# Interface chemistry of a nanobody designed against a Sphingomonas DUF6894 protein

Target, a DUF6894 domain-containing protein from Sphingomonas (possibly a single domain of it): MPRYFFDTDNHTHDGDNEGTDLADDDEARVQAIIFAGDYLRDHPGIVSAGNRFSVSVRDARDTILLTVVVTVEDPREPGE

Starting nanobody (VHH): QVQLQESGGGLVQAGGSLRLSCAASGSISSISSMGWYRQAPGKEREFVAAIISASFTYYRDSVKGRFTISRDNAKNTVYLQMNSLKPEDTAVYYCAAFLFEHHRLRSYWGQGTQVTVSS

This is the structural model for those sequences.
Amino acid sequence: MPRYFFDTDNHTHDGDNEGTDLADDDEARVQAIIFAGDYLRDHPGIVSAGNRFSVSVRDARDTILLTVVVTVEDPREPGE
Amino acid sequence: QVQLQESGGGLVQAGGSLRLSCAASGSISSISSMGWYRQAPGKEREFVAAIISASFTYYRDSVKGRFTISRDNAKNTVYLQMNSLKPEDTAVYYCAAFLFEHHRLRSYWGQGTQVTVSS
Repeated sequence: MPRYFFDTDNHTHDGDNEGTDLADDDEARVQAIIFAGDYLRDHPGIVSAGNRFSVSVRDARDTILLTVVVTVEDPREPGE
Repeated sequence: QVQLQESGGGLVQAGGSLRLSCAASGSISSISSMGWYRQAPGKEREFVAAIISASFTYYRDSVKGRFTISRDNAKNTVYLQMNSLKPEDTAVYYCAAFLFEHHRLRSYWGQGTQVTVSS
């Protein structure tokens, strides 16, 4: 089974140096979406107005398969 | 740590049915998804079916319509109902759990259960 890596970015880049064996690219793309959801559930304050949170899944050749970008807009504060 | 215990494998004639069970124990509160995978002799392990929180399911095309994955959250157990079995479904079936743990996607695997479909 190929290995995939789930990198996160929130002011600080956290590169995945462990990886996870998954069946194929399609499973890896789905897991990237779930990963982003789990991260937000556990850290609801990670995305504030004007800030971004992202998760990128890449394969062993460092090809990025999907990037999930999350932003929150507060209409009372100017966004970036 | 998550421990997975599979059961329900066996020998069945083509066209028959089996139900696999996978009981999860340990640090299960962070399990994001669970699934079934299989490995036939001389082949790579392949995806069969998965169930994600909120009852979202997806299947390998070759089993869609014949296999059903389900979850009993009270028992922390995932099931694979296998109907209309074919000799091509013969494999060791593995349960896996995927967890969001310390900002990583981690996986835990059972030891596997043999499914043999005779013609």

The site on the target combined a helical face (E27, V30, Q31, I34, F35, D38, Y39), the strand residues F6 and T8, and a loop carrying the acidic D14, D16 and E18, followed by T20 and L22. The nanobody's CDR1 and CDR2 met the helical face, while CDR3 spanned helix, strand and loop. From the framework, Y37 contacted target A23 and E27, and R45 and W109 lay against target M1.

All structures and all judgments of binding here came from computation rather than experiment. Numbering is sequential along each chain, not by an antibody scheme, and residues below belong to the nanobody unless marked as the target's. Each step was built on and compared with the reference, the best design up to that point.

## CDR3 across the helix and the acidic loop

Step 1 combined S32->R, F100->Y and R104->Y, and ranked far worse than the starting design. In the reference, S32 hydrogen-bonded to target D38, F100 lay along the helical face, and R104 formed salt bridges with target D14, D16 and E18. The variant could not be placed reliably. Tyrosine offers no positive charge to the acidic loop, a plausible cost, although the three changes could not be separated.

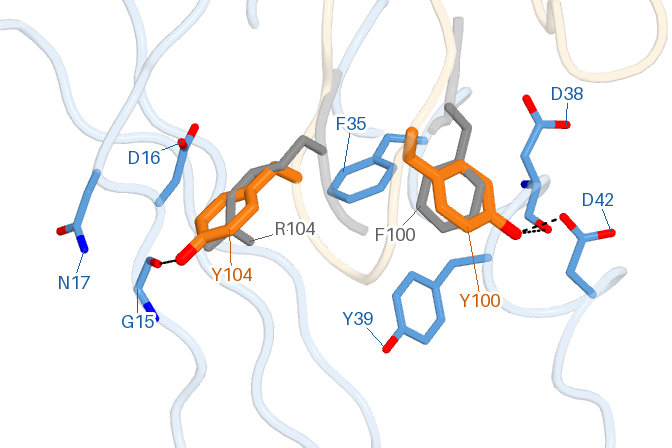
F100->Y and R104->Y near target D16, F35, D38 and Y39, with old side chains in gray, new ones in orange and target residues in blue. In every panel, a dashed line is a polar contact in that particular model; some don't hold up in repeat predictions, and the text doesn't count them.

Step 2, with F98->L, F100->E and S107->N, was far inferior by the score. L98 kept target L22 but traded target T20 for Q31, and N107 only grazed the loop. E100 gained a hydrogen bond to the backbone of target Y39, yet brought its negative charge close to target D42. That repulsion may have contributed, as may the loss of the salt bridge between R104 and target E18.

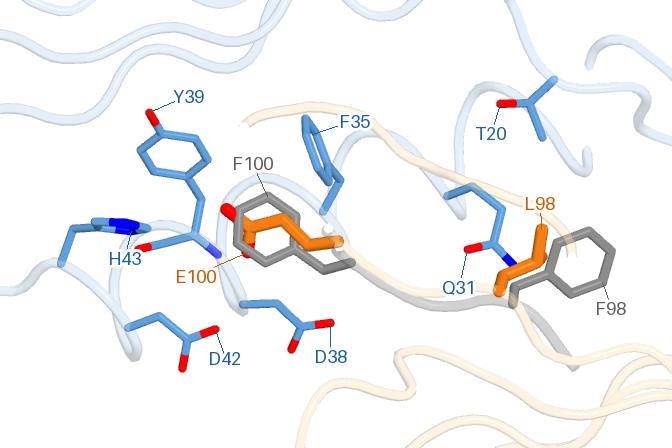
F100->E and F98->L with target T20, Q31, F35, Y39 and D42.

In step 3, S32->T, F98->R and L105->H were strongly disfavored by the calculation. F98 had rested on target T20 and L22, and L105 had sat among target F6, T20, Q31 and F35, with a backbone hydrogen bond to target T20. No dependable model of the new complex emerged. Charged or polar side chains probably suited this largely nonpolar patch poorly.

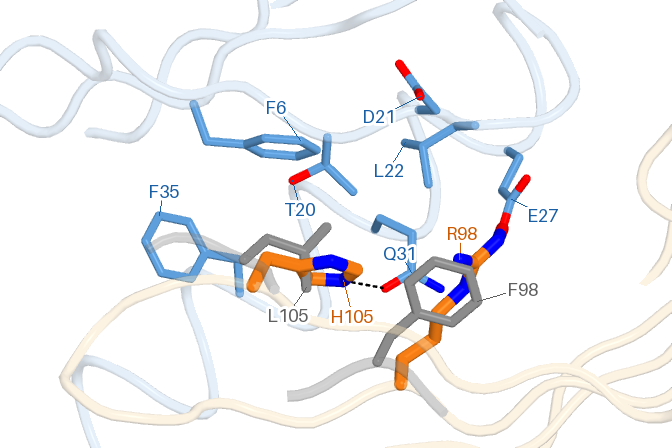
L105->H and F98->R beside target F6, T20, L22 and F35.

Step 4 introduced R104->H, L105->V and R106->G, a set expected to hurt greatly. Both arginines had paired with the acidic loop, R106 through target E18. The variant's position was uncertain, but histidine is mostly neutral, glycine has no side chain and valine is shorter than leucine, so charge pairing and packing may both have suffered.

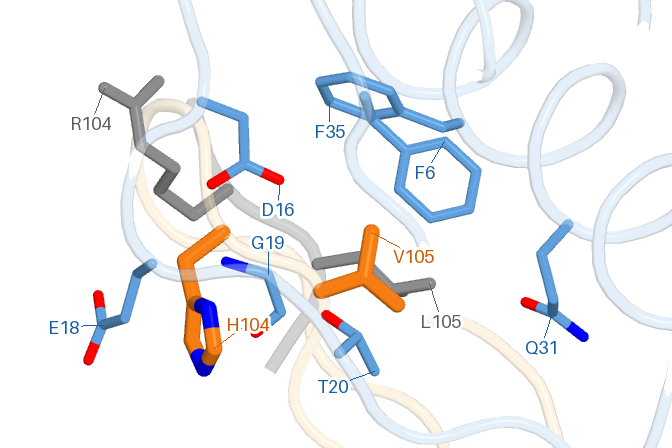
R104->H and L105->V with target F6, D16, E18 and T20.

The changes of step 5, Y58->W, H103->K and R104->H, ranked far worse. W58 lay against target E27, whereas Y58 had met target V30. K103 kept the contact with target Y39 and added a salt bridge to target D14. H104, however, reached only target D16, giving up the arginine's salt bridges and its hydrogen bond to the backbone of target G15. A positive charge one position away apparently did not replace that network.

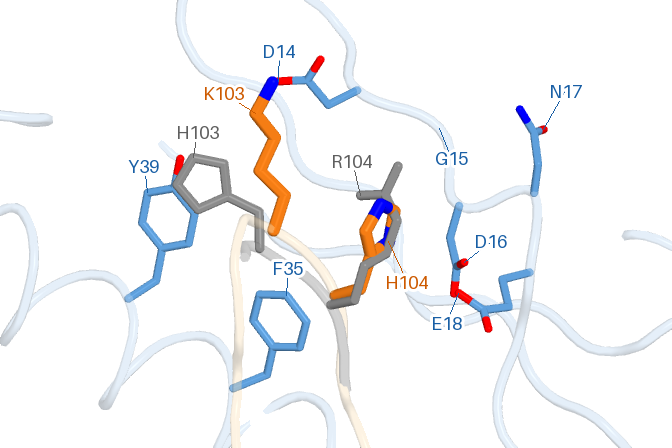
R104->H and H103->K near target D14, G15, D16, E18 and Y39.

Step 6 carried Y58->N, R104->D and L105->Q and was much inferior by the score, leaving the starting design as the reference. Its binding geometry was unresolved. In the earlier arrangement, D104 would face the target's acidic loop with a like charge, and Q105 would put a polar amide where leucine had met target F6 and F35.

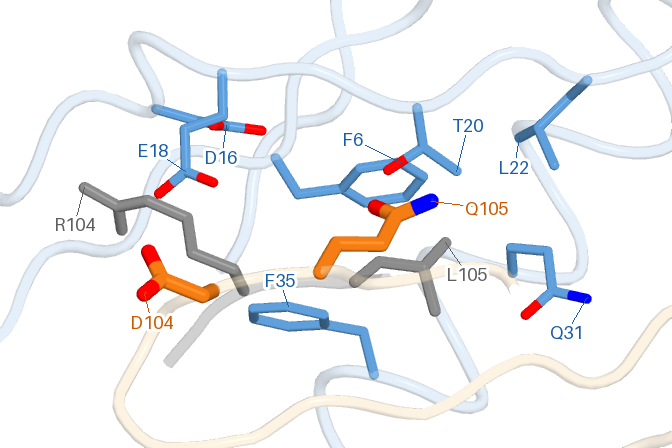
L105->Q and R104->D, overlaid on the earlier design's pose, with target F6, D16, E18 and F35.

## The helical face and its neighboring loops

Step 7 brought together Y58->R, F100->L and H103->L, and ranked better. R58 retained the contact with target V30, added one with target E27 and formed a salt bridge to target D24. L100 still covered target F35, D38 and Y39, though no longer D42, and L103 touched target D14 as well as Y39. L105 lost its contact with target F35. The added charge pairing or the fit of the leucines beside aromatic rings could explain the gain, but neither was isolated. All three changes entered the reference.

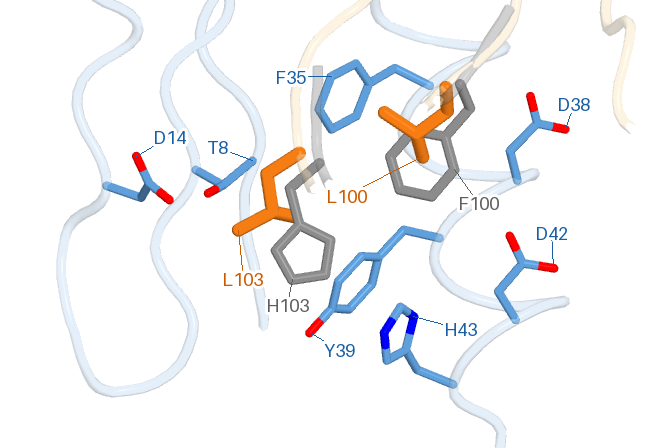
F100->L and H103->L with target T8, D14, F35, D38 and Y39.

For step 8, the changes were R58->N, L103->I and R106->E, and the calculation strongly disfavored them. R58 and R106 had formed salt bridges with target D24 and E18, respectively. The new contacts could not be established, but removing two positive charges and adding a negative one probably worked against so acidic a surface.

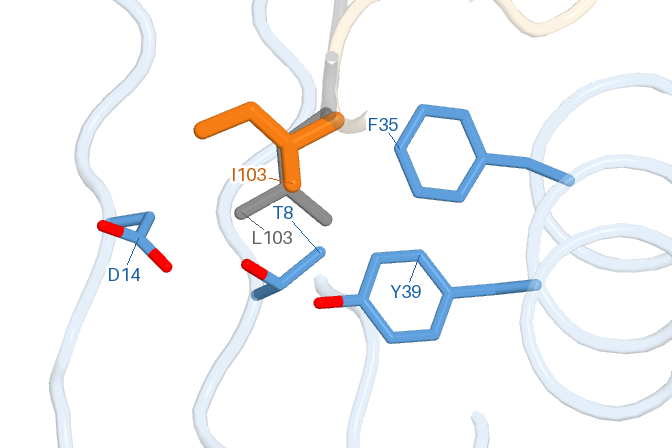
L103->I beside target T8, D14, F35 and Y39.

Step 9, comprising S33->L, F98->L and S107->H, ranked worse. L33 lay against target E27 and could not make serine's hydrogen bond to target Q31. L98 met target Q31 instead of T20 and L22, while H107 only brushed the loop. Elsewhere, the S32 hydrogen bond moved from target D38 to Q31, Y37 lost its hydrogen bond to target E27, and F47 replaced R45 on target M1. Such scattered differences suggested that the nanobody had shifted on the site.

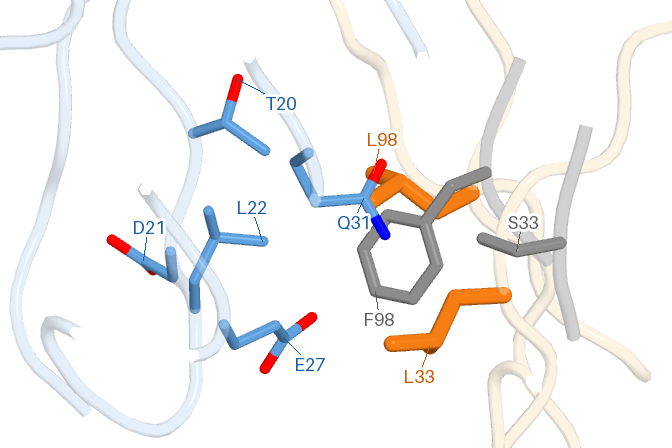
F98->L and S33->L with target T20, L22, E27 and Q31.

## CDR3 beside target F6, E18 and T20

In step 10, S32->D, R58->P and L105->F were far inferior by the score. The model gave no trustworthy placement. Judging from the old contacts, D32 would set a carboxylate beside target D38, P58 would forfeit the salt bridge to target D24, and F105 would need more room near target F6 and T20.

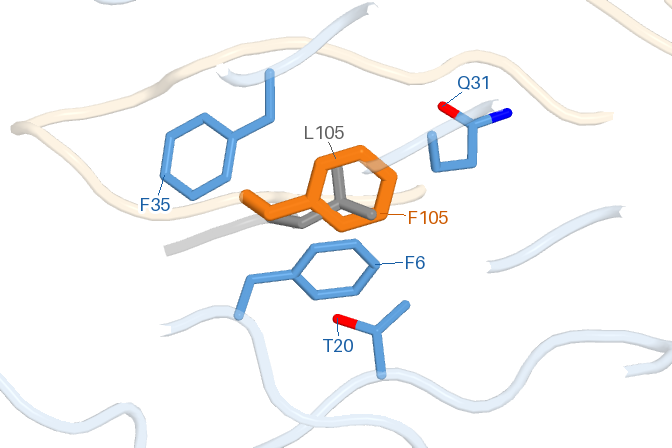
L105->F among target F6, T20, Q31 and F35.

Step 11 made the changes L103->I, L105->I and R106->E, which were expected to hurt substantially. I103 left target D14 and Y39 for H11. I105 kept target F6 and the backbone hydrogen bond, but its packing moved from target T20 and Q31 to F35. E106 turned a salt bridge with target E18 into a like-charge approach, and R104 lost its bridge to target D14. Repulsion was a likely factor, and the altered branching from leucine to isoleucine may also have mattered.

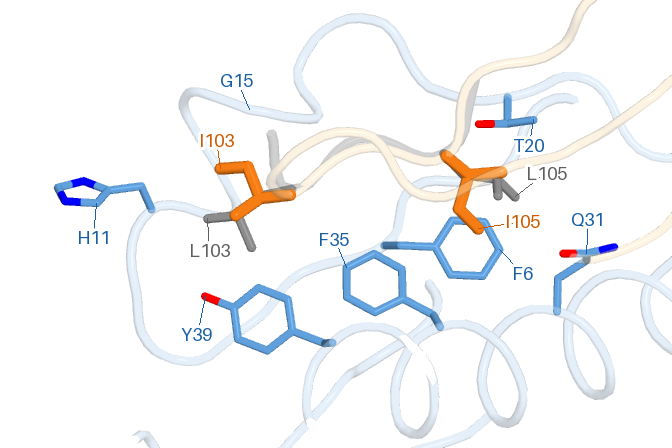
L105->I and L103->I with target F6, H11, T20, F35 and Y39.

With M34->V, H102->G and R106->K, step 12 was superior by the score and became the reference. K106 preserved the salt bridge to target E18, showing that lysine could fill this role in the model. Position 34 made no stable target contact before or after, and G102 merely grazed target Y39. These contacts did not explain the improvement.

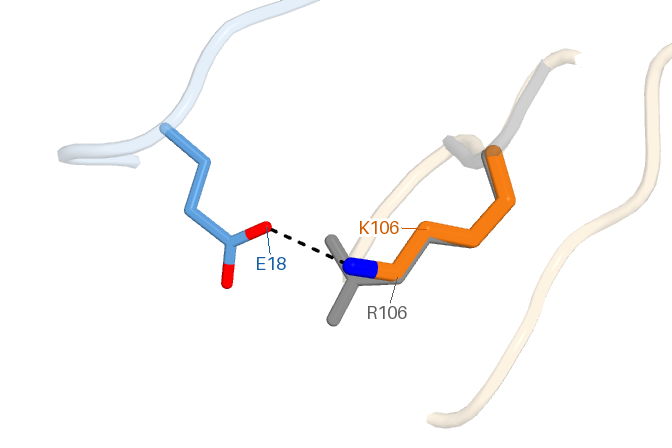
R106->K next to target E18.

Step 13 combined R58->L, F98->K and L105->N and ranked far worse. In the updated reference, R58 touched only target V30, F98 covered target T20 and L22, and L105 met target F6, T20 and Q31. The variant had no well-defined orientation. As in step 3, hydrophilic residues had replaced both F98 and L105, probably at the expense of nonpolar packing.

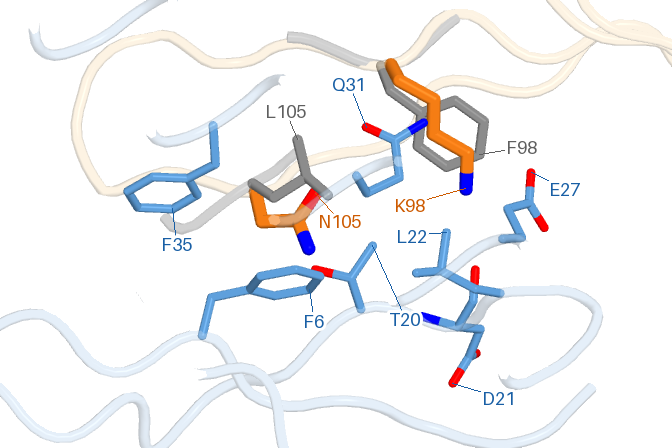
L105->N and F98->K, overlaid on the earlier design's pose, with target F6, T20, L22 and Q31.

## The three CDRs and the rim of the site

Step 14 consisted of I28->T, A54->G and S107->A and ranked about level with the reference, which was retained. Positions 28 and 54 had no persistent target contact in either form, and A107 skimmed target T20 much as serine had. The result was consistent with their peripheral location.

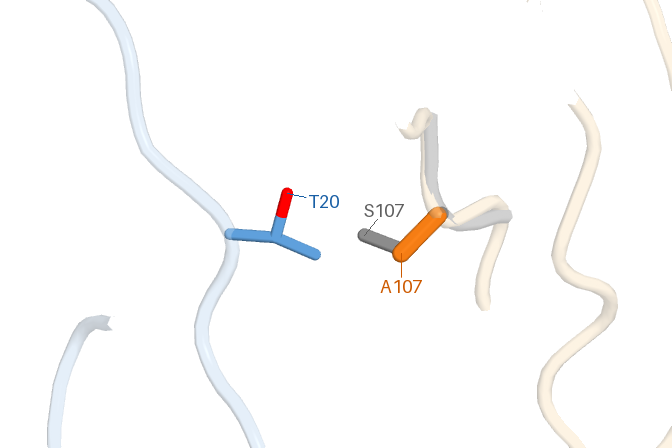
S107->A next to target T20.

In step 15, S33->L, G102->N and R104->N were heavily disfavored by the calculation. L33 exchanged the hydrogen bond to target Q31 for packing on target Q31 and I34, and N102 found no steady partner. Short, neutral N104 scarcely reached target D16, losing the arginine's whole network. R58 left target V30 and gained salt bridges to target D24 and E27, which apparently did not make up for the losses.

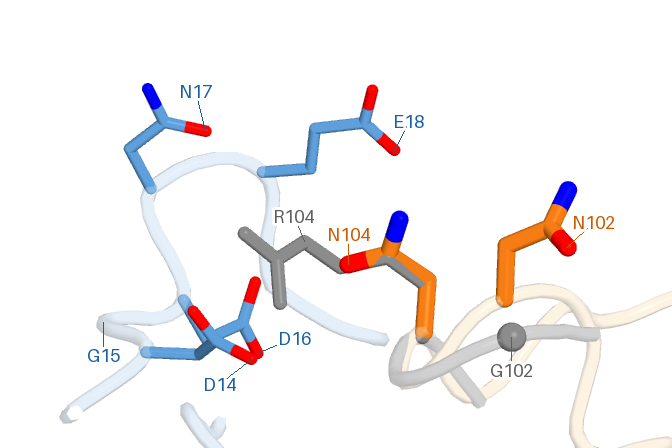
R104->N and G102->N with target D14, G15, D16 and E18.

Step 16 introduced L103->V, L105->F and S107->G, and proved far inferior by the score. V103 kept target Y39 but no longer reached target T8 or D14, and position 107 stayed marginal. F105 added contact with target F35 but lacked the backbone hydrogen bond to target T20. L100 gained target D42, while R104 lost its salt bridges to target D16 and E18. The resized side chains on either side of R104 may have displaced it.

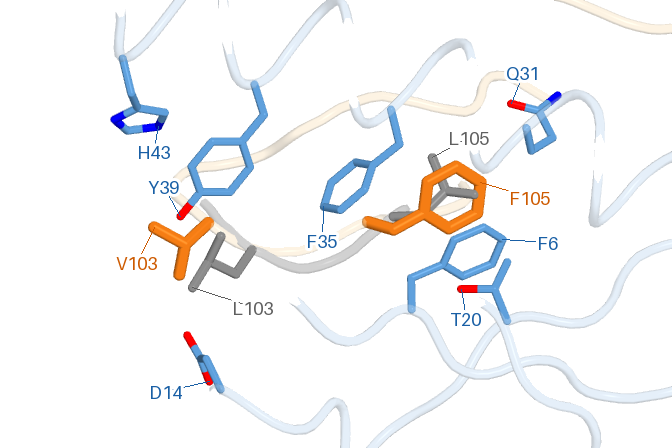
L105->F and L103->V with target F6, D14, T20, F35 and Y39.

The step 17 changes, S32->F, R58->W and K106->Y, were expected to hurt severely. No reliable complex was obtained. F32 could not supply serine's hydrogen bond to target D38, nor Y106 the salt bridge to target E18, and the three aromatic side chains may also have crowded the interface.

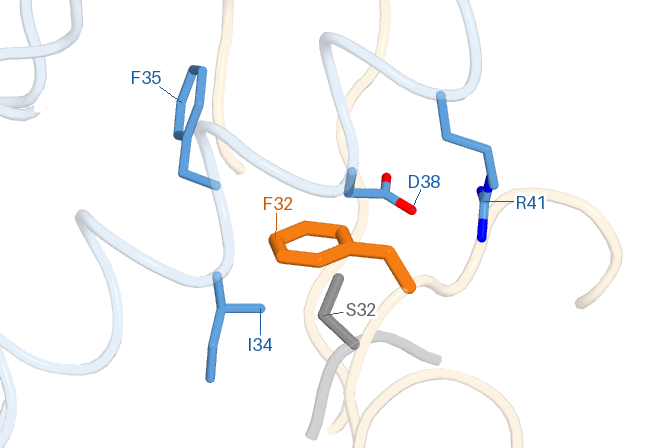
S32->F near target I34, F35, D38 and R41.

Step 18 applied I28->T, I52->T and A54->G, and ranked better, so all three were kept. T52 only brushed target I34, on which isoleucine had packed, while T28 and G54 made no steady contact. L103 gained packing on target F35. Because I28->T and A54->G had also appeared in the neutral step 14, I52->T was the likeliest contributor, though it was never tested alone. A smaller residue there may have let CDR3 settle differently.

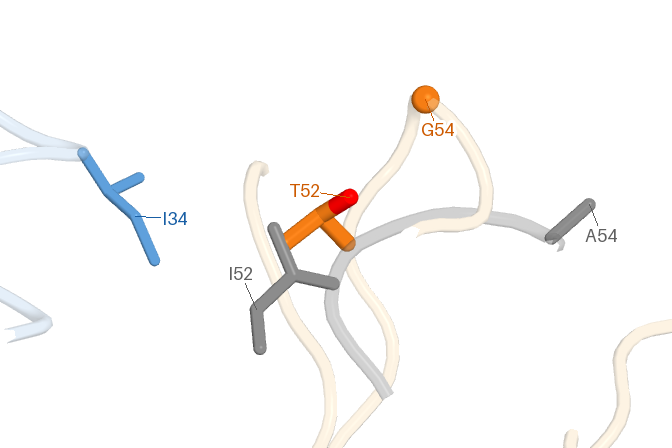
I52->T and A54->G with target I34.

## The interface as a whole

The best design came from step 18 and carried I28->T, M34->V, I52->T, A54->G, Y58->R, F100->L, H102->G, H103->L and R106->K. It ranked far better than the start, and its interface was predicted with confidence.

Final nanobody: QVQLQESGGGLVQAGGSLRLSCAASGSTSSISSVGWYRQAPGKEREFVAAITSGSFTRYRDSVKGRFTISRDNAKNTVYLQMNSLKPEDTAVYYCAAFLLEGLRLKSYWGQGTQVTVSS

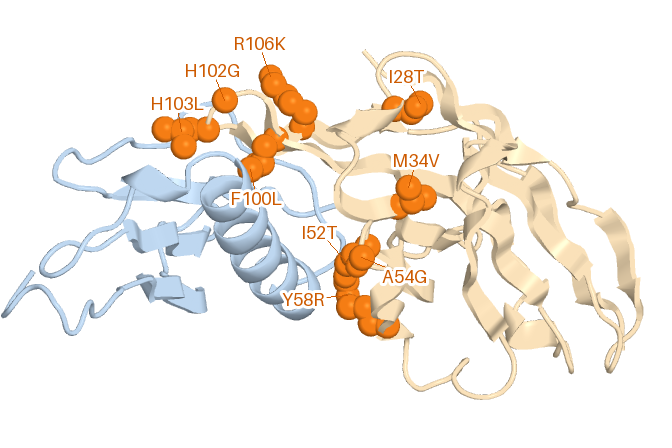
The final complex, with the target in pale blue, the nanobody in pale orange and side chains that differ from the start as orange spheres.

Since changes always came in groups, preferences at single positions remained inferences. The predictions favored positive charge facing the target's acidic loop. R104 ended with salt bridges to target D14 and D16 and a hydrogen bond to the backbone of target G15, while lysine or arginine at 106 paired with target E18. Alongside these charges, they favored nonpolar side chains of particular shape: L105 against target F6, T20 and Q31, leucines at 100 and 103 against target F35 and Y39, and F98 on target L22. Every variant that replaced R104 or L105 ranked far worse.

Outside CDR3, the favored designs kept small hydrogen-bonding serines at 32 and 33 for target D38 and Q31, and acquired arginine at 58 over target V30 and threonine at 52 near target I34. Framework Y37, R45 and W109 completed the interface but were never varied. The calculation disfavored combinations that placed acidic residues at 32, 100, 104 or 106, hydrophilic residues at 98 or 105, bulky residues at 32 or 33, or β-branched residues at 103 or 105.